Editing a helical minibinder against KLTH0D13068p

The target was KLTH0D13068p from Lachancea, or possibly one domain of it: MSINSLTMQDSGVLPFLPLDGESTPYGAVLTSTAWYPLMGPGLKPNKKYEGAIRMNFKLFVTSHRLVFVNCSQGAEEEVKNIVVLYRQLVLPAGVSQPLTLEMPWIGSNYLRFAFRVLPEQTGQNGQRLNSIYTWLCDVAMEKGAPSLKDAFQLHDAIRQALADRTSAEGEAHQEEPLPLYTP

The starting binder was a 64-residue miniprotein: MSMAEIFKEYLKYLSMAIYKILKRAKENGGDFTPEEEKILKSLLKKMEELAEMYELIKEKEERQ

Nobody measured binding here; every structure and outcome came from a computer prediction.

Let's begin with the site. On one side, a target loop carried M103, P104, W105, I106, G107 and N109, with L101 on a strand nearby. On the other, a target helix offered the hydrophobic L148 and F152 among the polar K149, Q153, H155, D156 and R159. The binder laid two helices across this surface, with Y10 and Y13 reaching the loop from the first and S42 and K46 from the second. Further along, binder E49, L50 and M53 met the target helix. Each mutant was made from the current lead, initially this starting design, and compared with it.

1. We start with L43->M, which made the modelled interaction far weaker. In the binder's second helix, L43 had rested against target W105; with methionine there, the model could not place the binder reliably. Both side chains are hydrophobic, but methionine is unbranched and more flexible, so it may have supported the tryptophan ring less well. The lead kept its leucine.

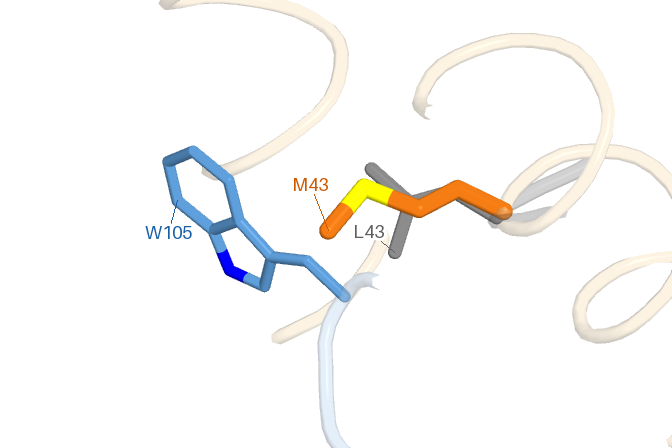
L43->M is shown beside target W105, with the old side chain gray, the new one orange and target residues blue, as in the other close-ups. Only one of the repeated predictions is pictured each time, with dashes for its possible hydrogen bonds; only those that persist from model to model count as bonds in the text.

2. With Y13->F, the binder was less likely to bind, by the model. From the first helix, Y13 had lain against target M103 and hydrogen-bonded to both the M103 backbone and W105. Phenylalanine, lacking the hydroxyl, made neither bond and only leaned on W105. A purely nonpolar ring apparently suited this edge of the loop less well, and the edit was dropped.

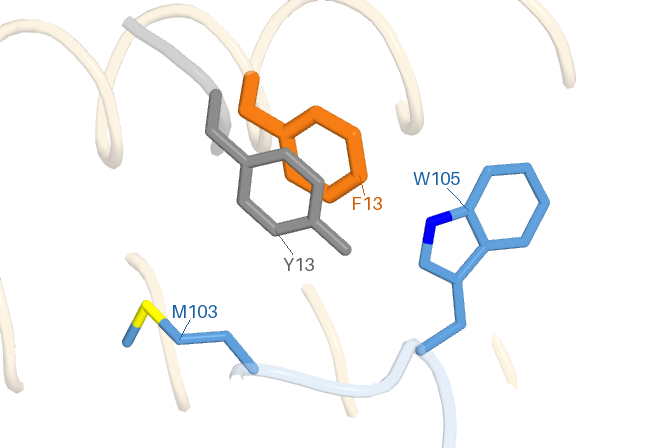
Y13->F is shown with target M103 and W105.

3. This mutant paired F7->I with E49->D, and the modelled interaction got weaker. Binder F7 had only grazed target F152, and isoleucine made fuller contact. On the second helix, aspartate still touched target L148 but lacked the hydrogen bond that E49 had made to its backbone. Binder L50 gained target M103, while binder M53 lost L148. An acid one carbon too short is a plausible explanation, though the edits were not separated. Neither was kept.

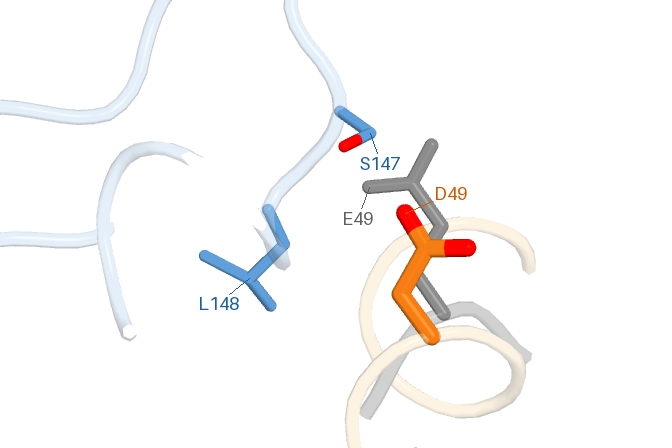
E49->D is shown with target S147 and L148.

4. S2->R left the predicted interaction about where it was. S2, in the loop at the binder's N-terminus, had only brushed target R159, and arginine found no lasting partner. Binder F7 settled against target F152, with no evident benefit. The position seemed to contribute little, and the lead stayed as it was.

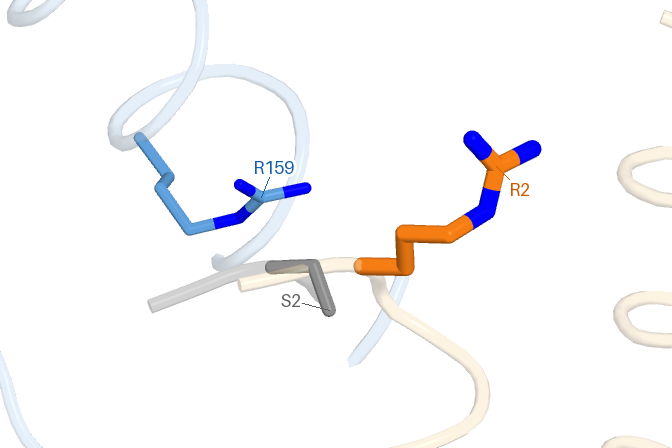
S2->R is shown with target R159.

5. Next came L14->R together with M53->L, a mutant the model judged far less likely to bind. Binder L14 had covered target M103, and binder M53 had spanned target L148, K149 and F152. No dependable arrangement of the complex emerged. Arginine may have brought charge into a hydrophobic contact, or leucine may have fitted poorly against the target helix; this mutant could not tell us which. Both edits were discarded.

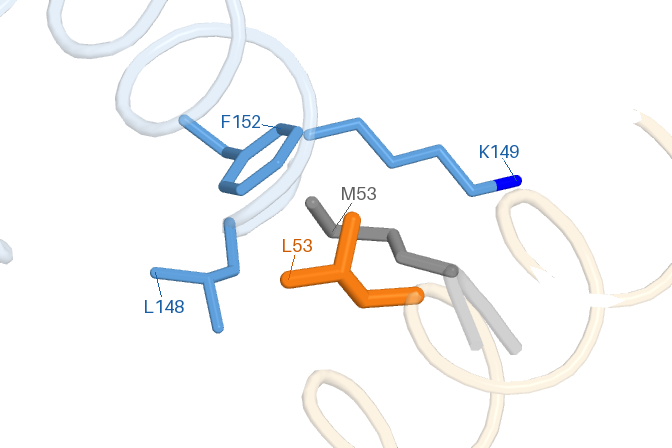
M53->L is shown with target L148, K149 and F152.

6. Combining F7->L and L43->N weakened the modelled interaction sharply. Binder F7 had made only a glancing contact with target F152, while L43 had supported target W105, and the mutant had no trustworthy placement. A small polar amide is a poor substitute for leucine beside an indole ring. Since methionine alone had been costly at position 43, asparagine was the likelier cause, though F7->L could have contributed. The lead was unchanged.

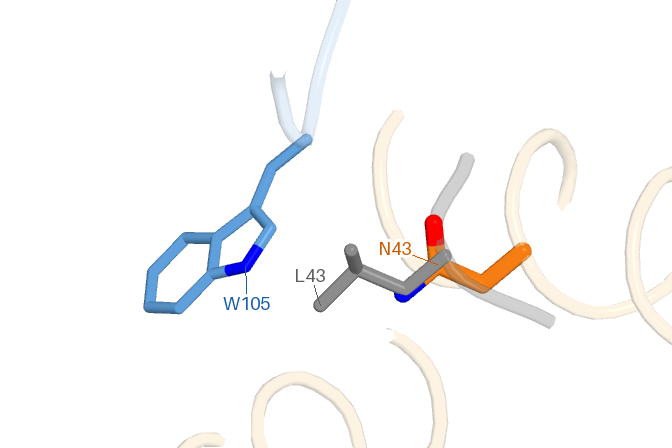
L43->N is shown with target W105.

7. E36->D and M53->V came together, and the modelled interaction got stronger. Binder position 36 had no persistent target contact with either acid. Valine touched the same target residues as methionine had: L148, K149 and F152. Around it, binder L56 gained target Q153, while binder M3 lost R159 and binder I57 lost F152. The compact valine may have let the helices sit together differently, but we cannot credit either edit alone. Both went forward into the new lead.

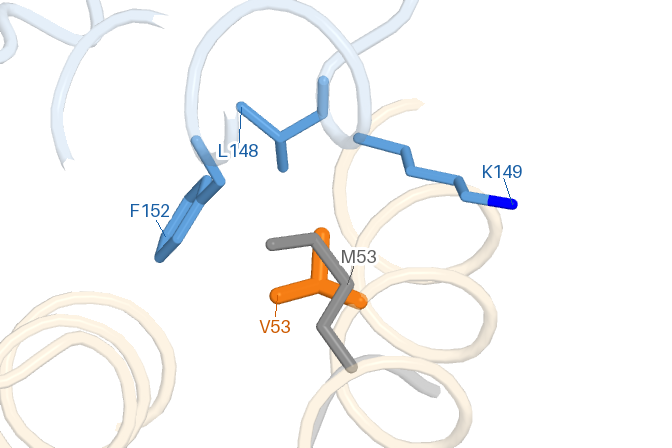
M53->V is shown with target L148, K149 and F152.

8. By the model, binding became much less likely with S42->Y and V53->L. Binder S42 had hydrogen-bonded to the backbone of target W105 and nestled against I106, while V53 had sat on the target helix. The model could no longer settle on a complex. Tyrosine may have been too large for serine's place beside the loop. Leucine at 53 had now appeared in two heavy predicted losses, but always with another edit, so its role remained uncertain. The current lead stood.

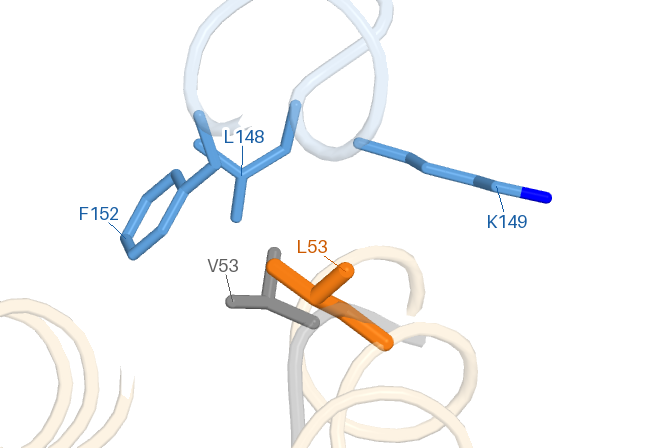
V53->L is shown with target L148, K149 and F152.

9. The single edit K46->M gave a far weaker modelled interaction. Look at what the binder's lysine had been doing: it lay along target M103 and hydrogen-bonded to N109 and to the backbone of P104 and G107. Methionine offers a similar hydrocarbon stretch but no amino group to donate those bonds. The binder lost any well-defined position, suggesting that lysine's tip anchored it to the loop. K46 stayed.

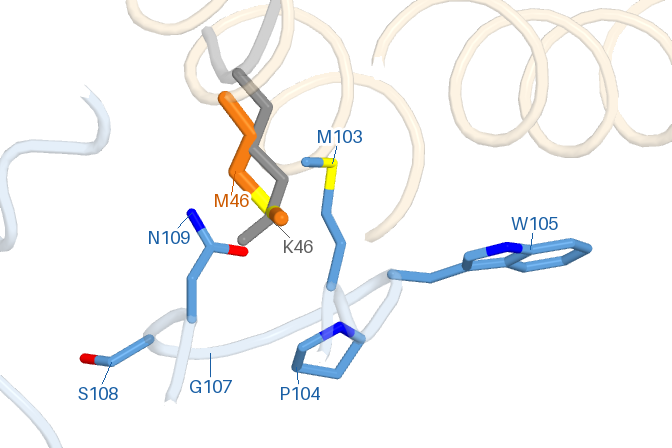
K46->M, laid onto the earlier design's pose, is shown with the target loop, including M103, P104, G107 and N109.

10. At the same position, K46->E also left the binder far less likely to bind, by the model, and again without a reliable placement. Lysine's partners in the target loop included backbone carbonyls, which accept hydrogen bonds. Glutamate brings more acceptors and a negative charge. Together with the methionine mutant, this pointed to a need for a positively charged donor, and the lead retained it.

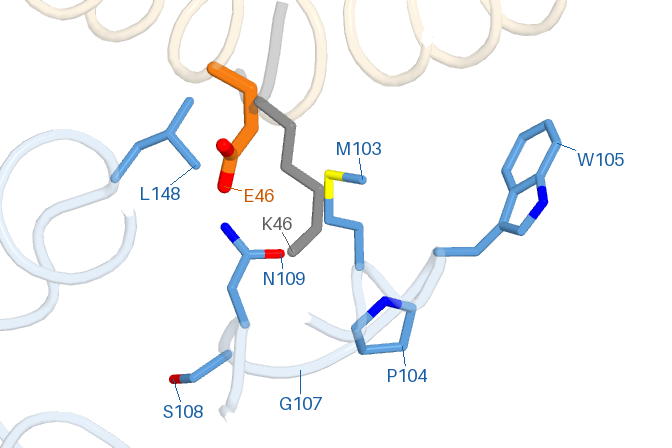
K46->E is shown with the target loop, including P104, G107 and N109, and with L148.

11. A large drop in the predicted interaction followed S42->N. Yet asparagine, like the binder's serine, hydrogen-bonded to the backbone of target W105 and touched I106. The only contact lost was a distant one, between binder M3 and target F152. These contacts did not explain the size of the drop. Extra bulk beside the loop would fit both this result and the tyrosine mutant, but that is an inference. Serine was kept.

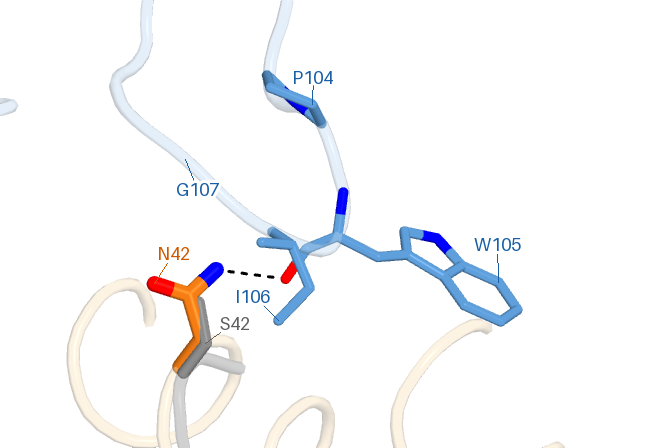
S42->N is shown with target P104, W105, I106 and G107.

12. With R24->L and L50->V, the modelled interaction became much weaker. Binder position 24 made no sustained target contact before or after, and valine at 50 still touched target L148. The changes lay elsewhere. Binder F7 gained target M103, Y10 bonded to the M103 backbone, and E49 bonded to target N109. Meanwhile, binder M1 lost its backbone hydrogen bond to target R159, M3 lost D156, and I6 lost F152. The binder may have tilted toward the loop at the expense of the target helix, though the edit responsible was not isolated. Neither was retained.

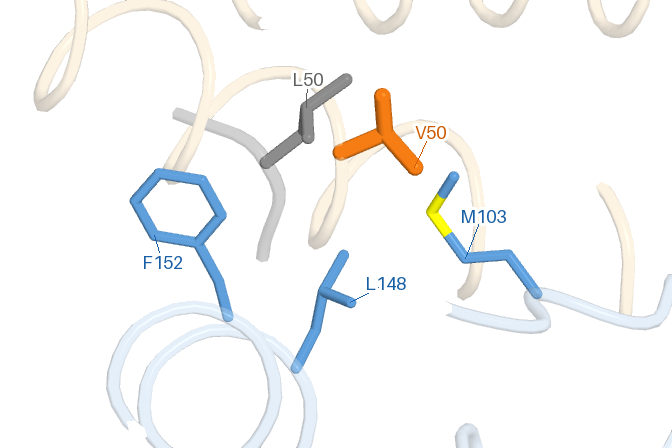
L50->V is shown with target M103, L148 and F152.

13. L50->W made binding far less likely, by the model. The binder's leucine had touched target L148, and tryptophan reached M103 and F152 as well, so the contacts alone would have misled us. Perhaps the large ring crowded the space between the target's loop and helix. Leucine, which remained in the lead, may simply have been a better size than either tryptophan or valine.

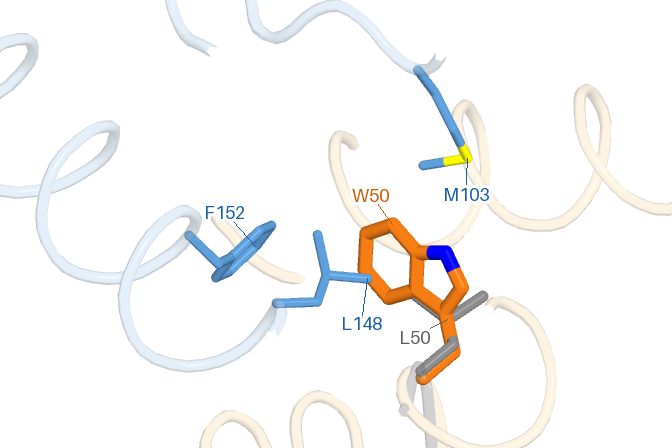
L50->W is shown with target M103, L148 and F152.

14. For L56->W, the modelled interaction grew stronger. Toward the end of the binder's second helix, L56 had touched only target Q153. Tryptophan spread across K149, F152, Q153 and D156, while binder M3 regained target R159 and binder I6 lost F152. There was apparently room here for a broad ring, which could cover both F152 and the hydrocarbon portions of its polar neighbours. This mutant became the current lead.

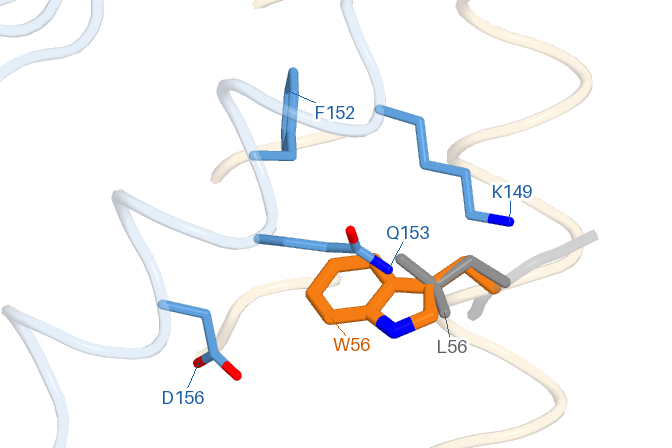
L56->W is shown with target K149, F152, Q153 and D156.

15. Y13->H made the binder more likely to bind, by the model. Histidine gave up tyrosine's hydrogen bonds to target M103 and W105 and only skimmed M103. Elsewhere, binder M1 gained target Q97, binder F7 gained F152, and binder Y10 traded its hydrogen bond to the L101 backbone for one to N109. So tyrosine's bonds were dispensable, at least in this lead. A smaller, still polar ring may have let the first helix resettle in a way that phenylalanine had not. The edit was carried forward.

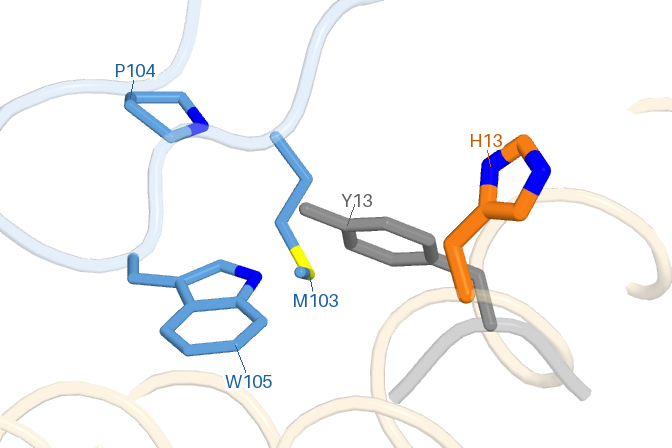
Y13->H is shown with target M103, P104 and W105.

16. The predicted interaction weakened with L11->F. Neither residue at this position in the binder's first helix made a lasting target contact, and the only loss was between binder M1 and target Q97. The contacts offered little explanation, though the larger ring might have disturbed the binder's own packing. The edit was not kept.

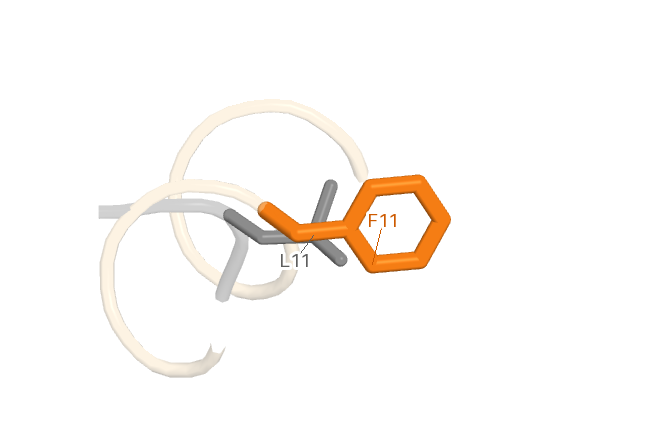
L11->F is shown with no target residue close enough to be drawn.

The best design overall was therefore mutant 15, carrying Y13->H, E36->D, M53->V and L56->W. Its modelled interaction was far stronger than the starting design's, and its interface was predicted with confidence.

Its sequence was: MSMAEIFKEYLKHLSMAIYKILKRAKENGGDFTPEDEKILKSLLKKMEELAEVYEWIKEKEERQ

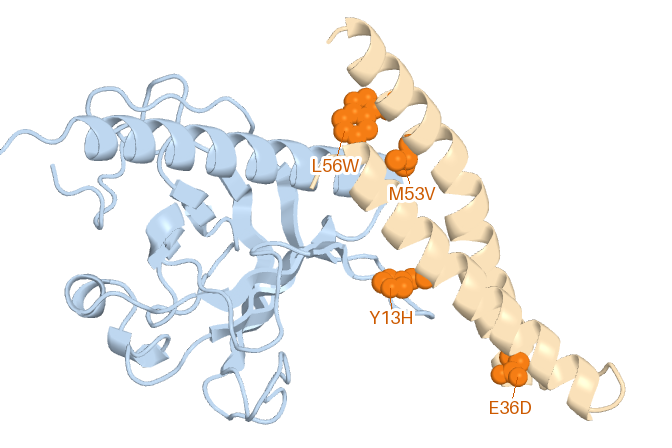
The whole final complex is shown with the target pale blue, the binder pale orange and the side chains that differ from the start as orange spheres.

So what did this target want? At its loop, the predictions favored lysine at binder position 46 to donate hydrogen bonds to target P104, G107 and N109, a small serine at 42 against the W105 backbone, and leucine at 43 against the W105 ring. Binder A17, K20, I21 and I39 also surrounded that ring, though none was varied. At 13, the polar rings fared best, histidine above tyrosine and tyrosine above phenylalanine. Binder Y10, also untested, linked the loop to target L148 and F152.

Along the target helix, the predictions favored leucine at binder position 50 and a broad tryptophan at 56. On the evidence of paired edits only, they also favored a compact valine at 53 and, at 49, a glutamate long enough to reach the L148 backbone. Binder M3 and K60 completed this side, the latter forming a salt bridge with target D156 despite lying near the like-charged R159.

The predictions argued against removing the positive donor at 46, replacing leucine at 43, or adding bulk at 11, 42 or 50. Extra contacts were no guarantee: tryptophan gained them at both 50 and 56, yet the model favored it only at 56.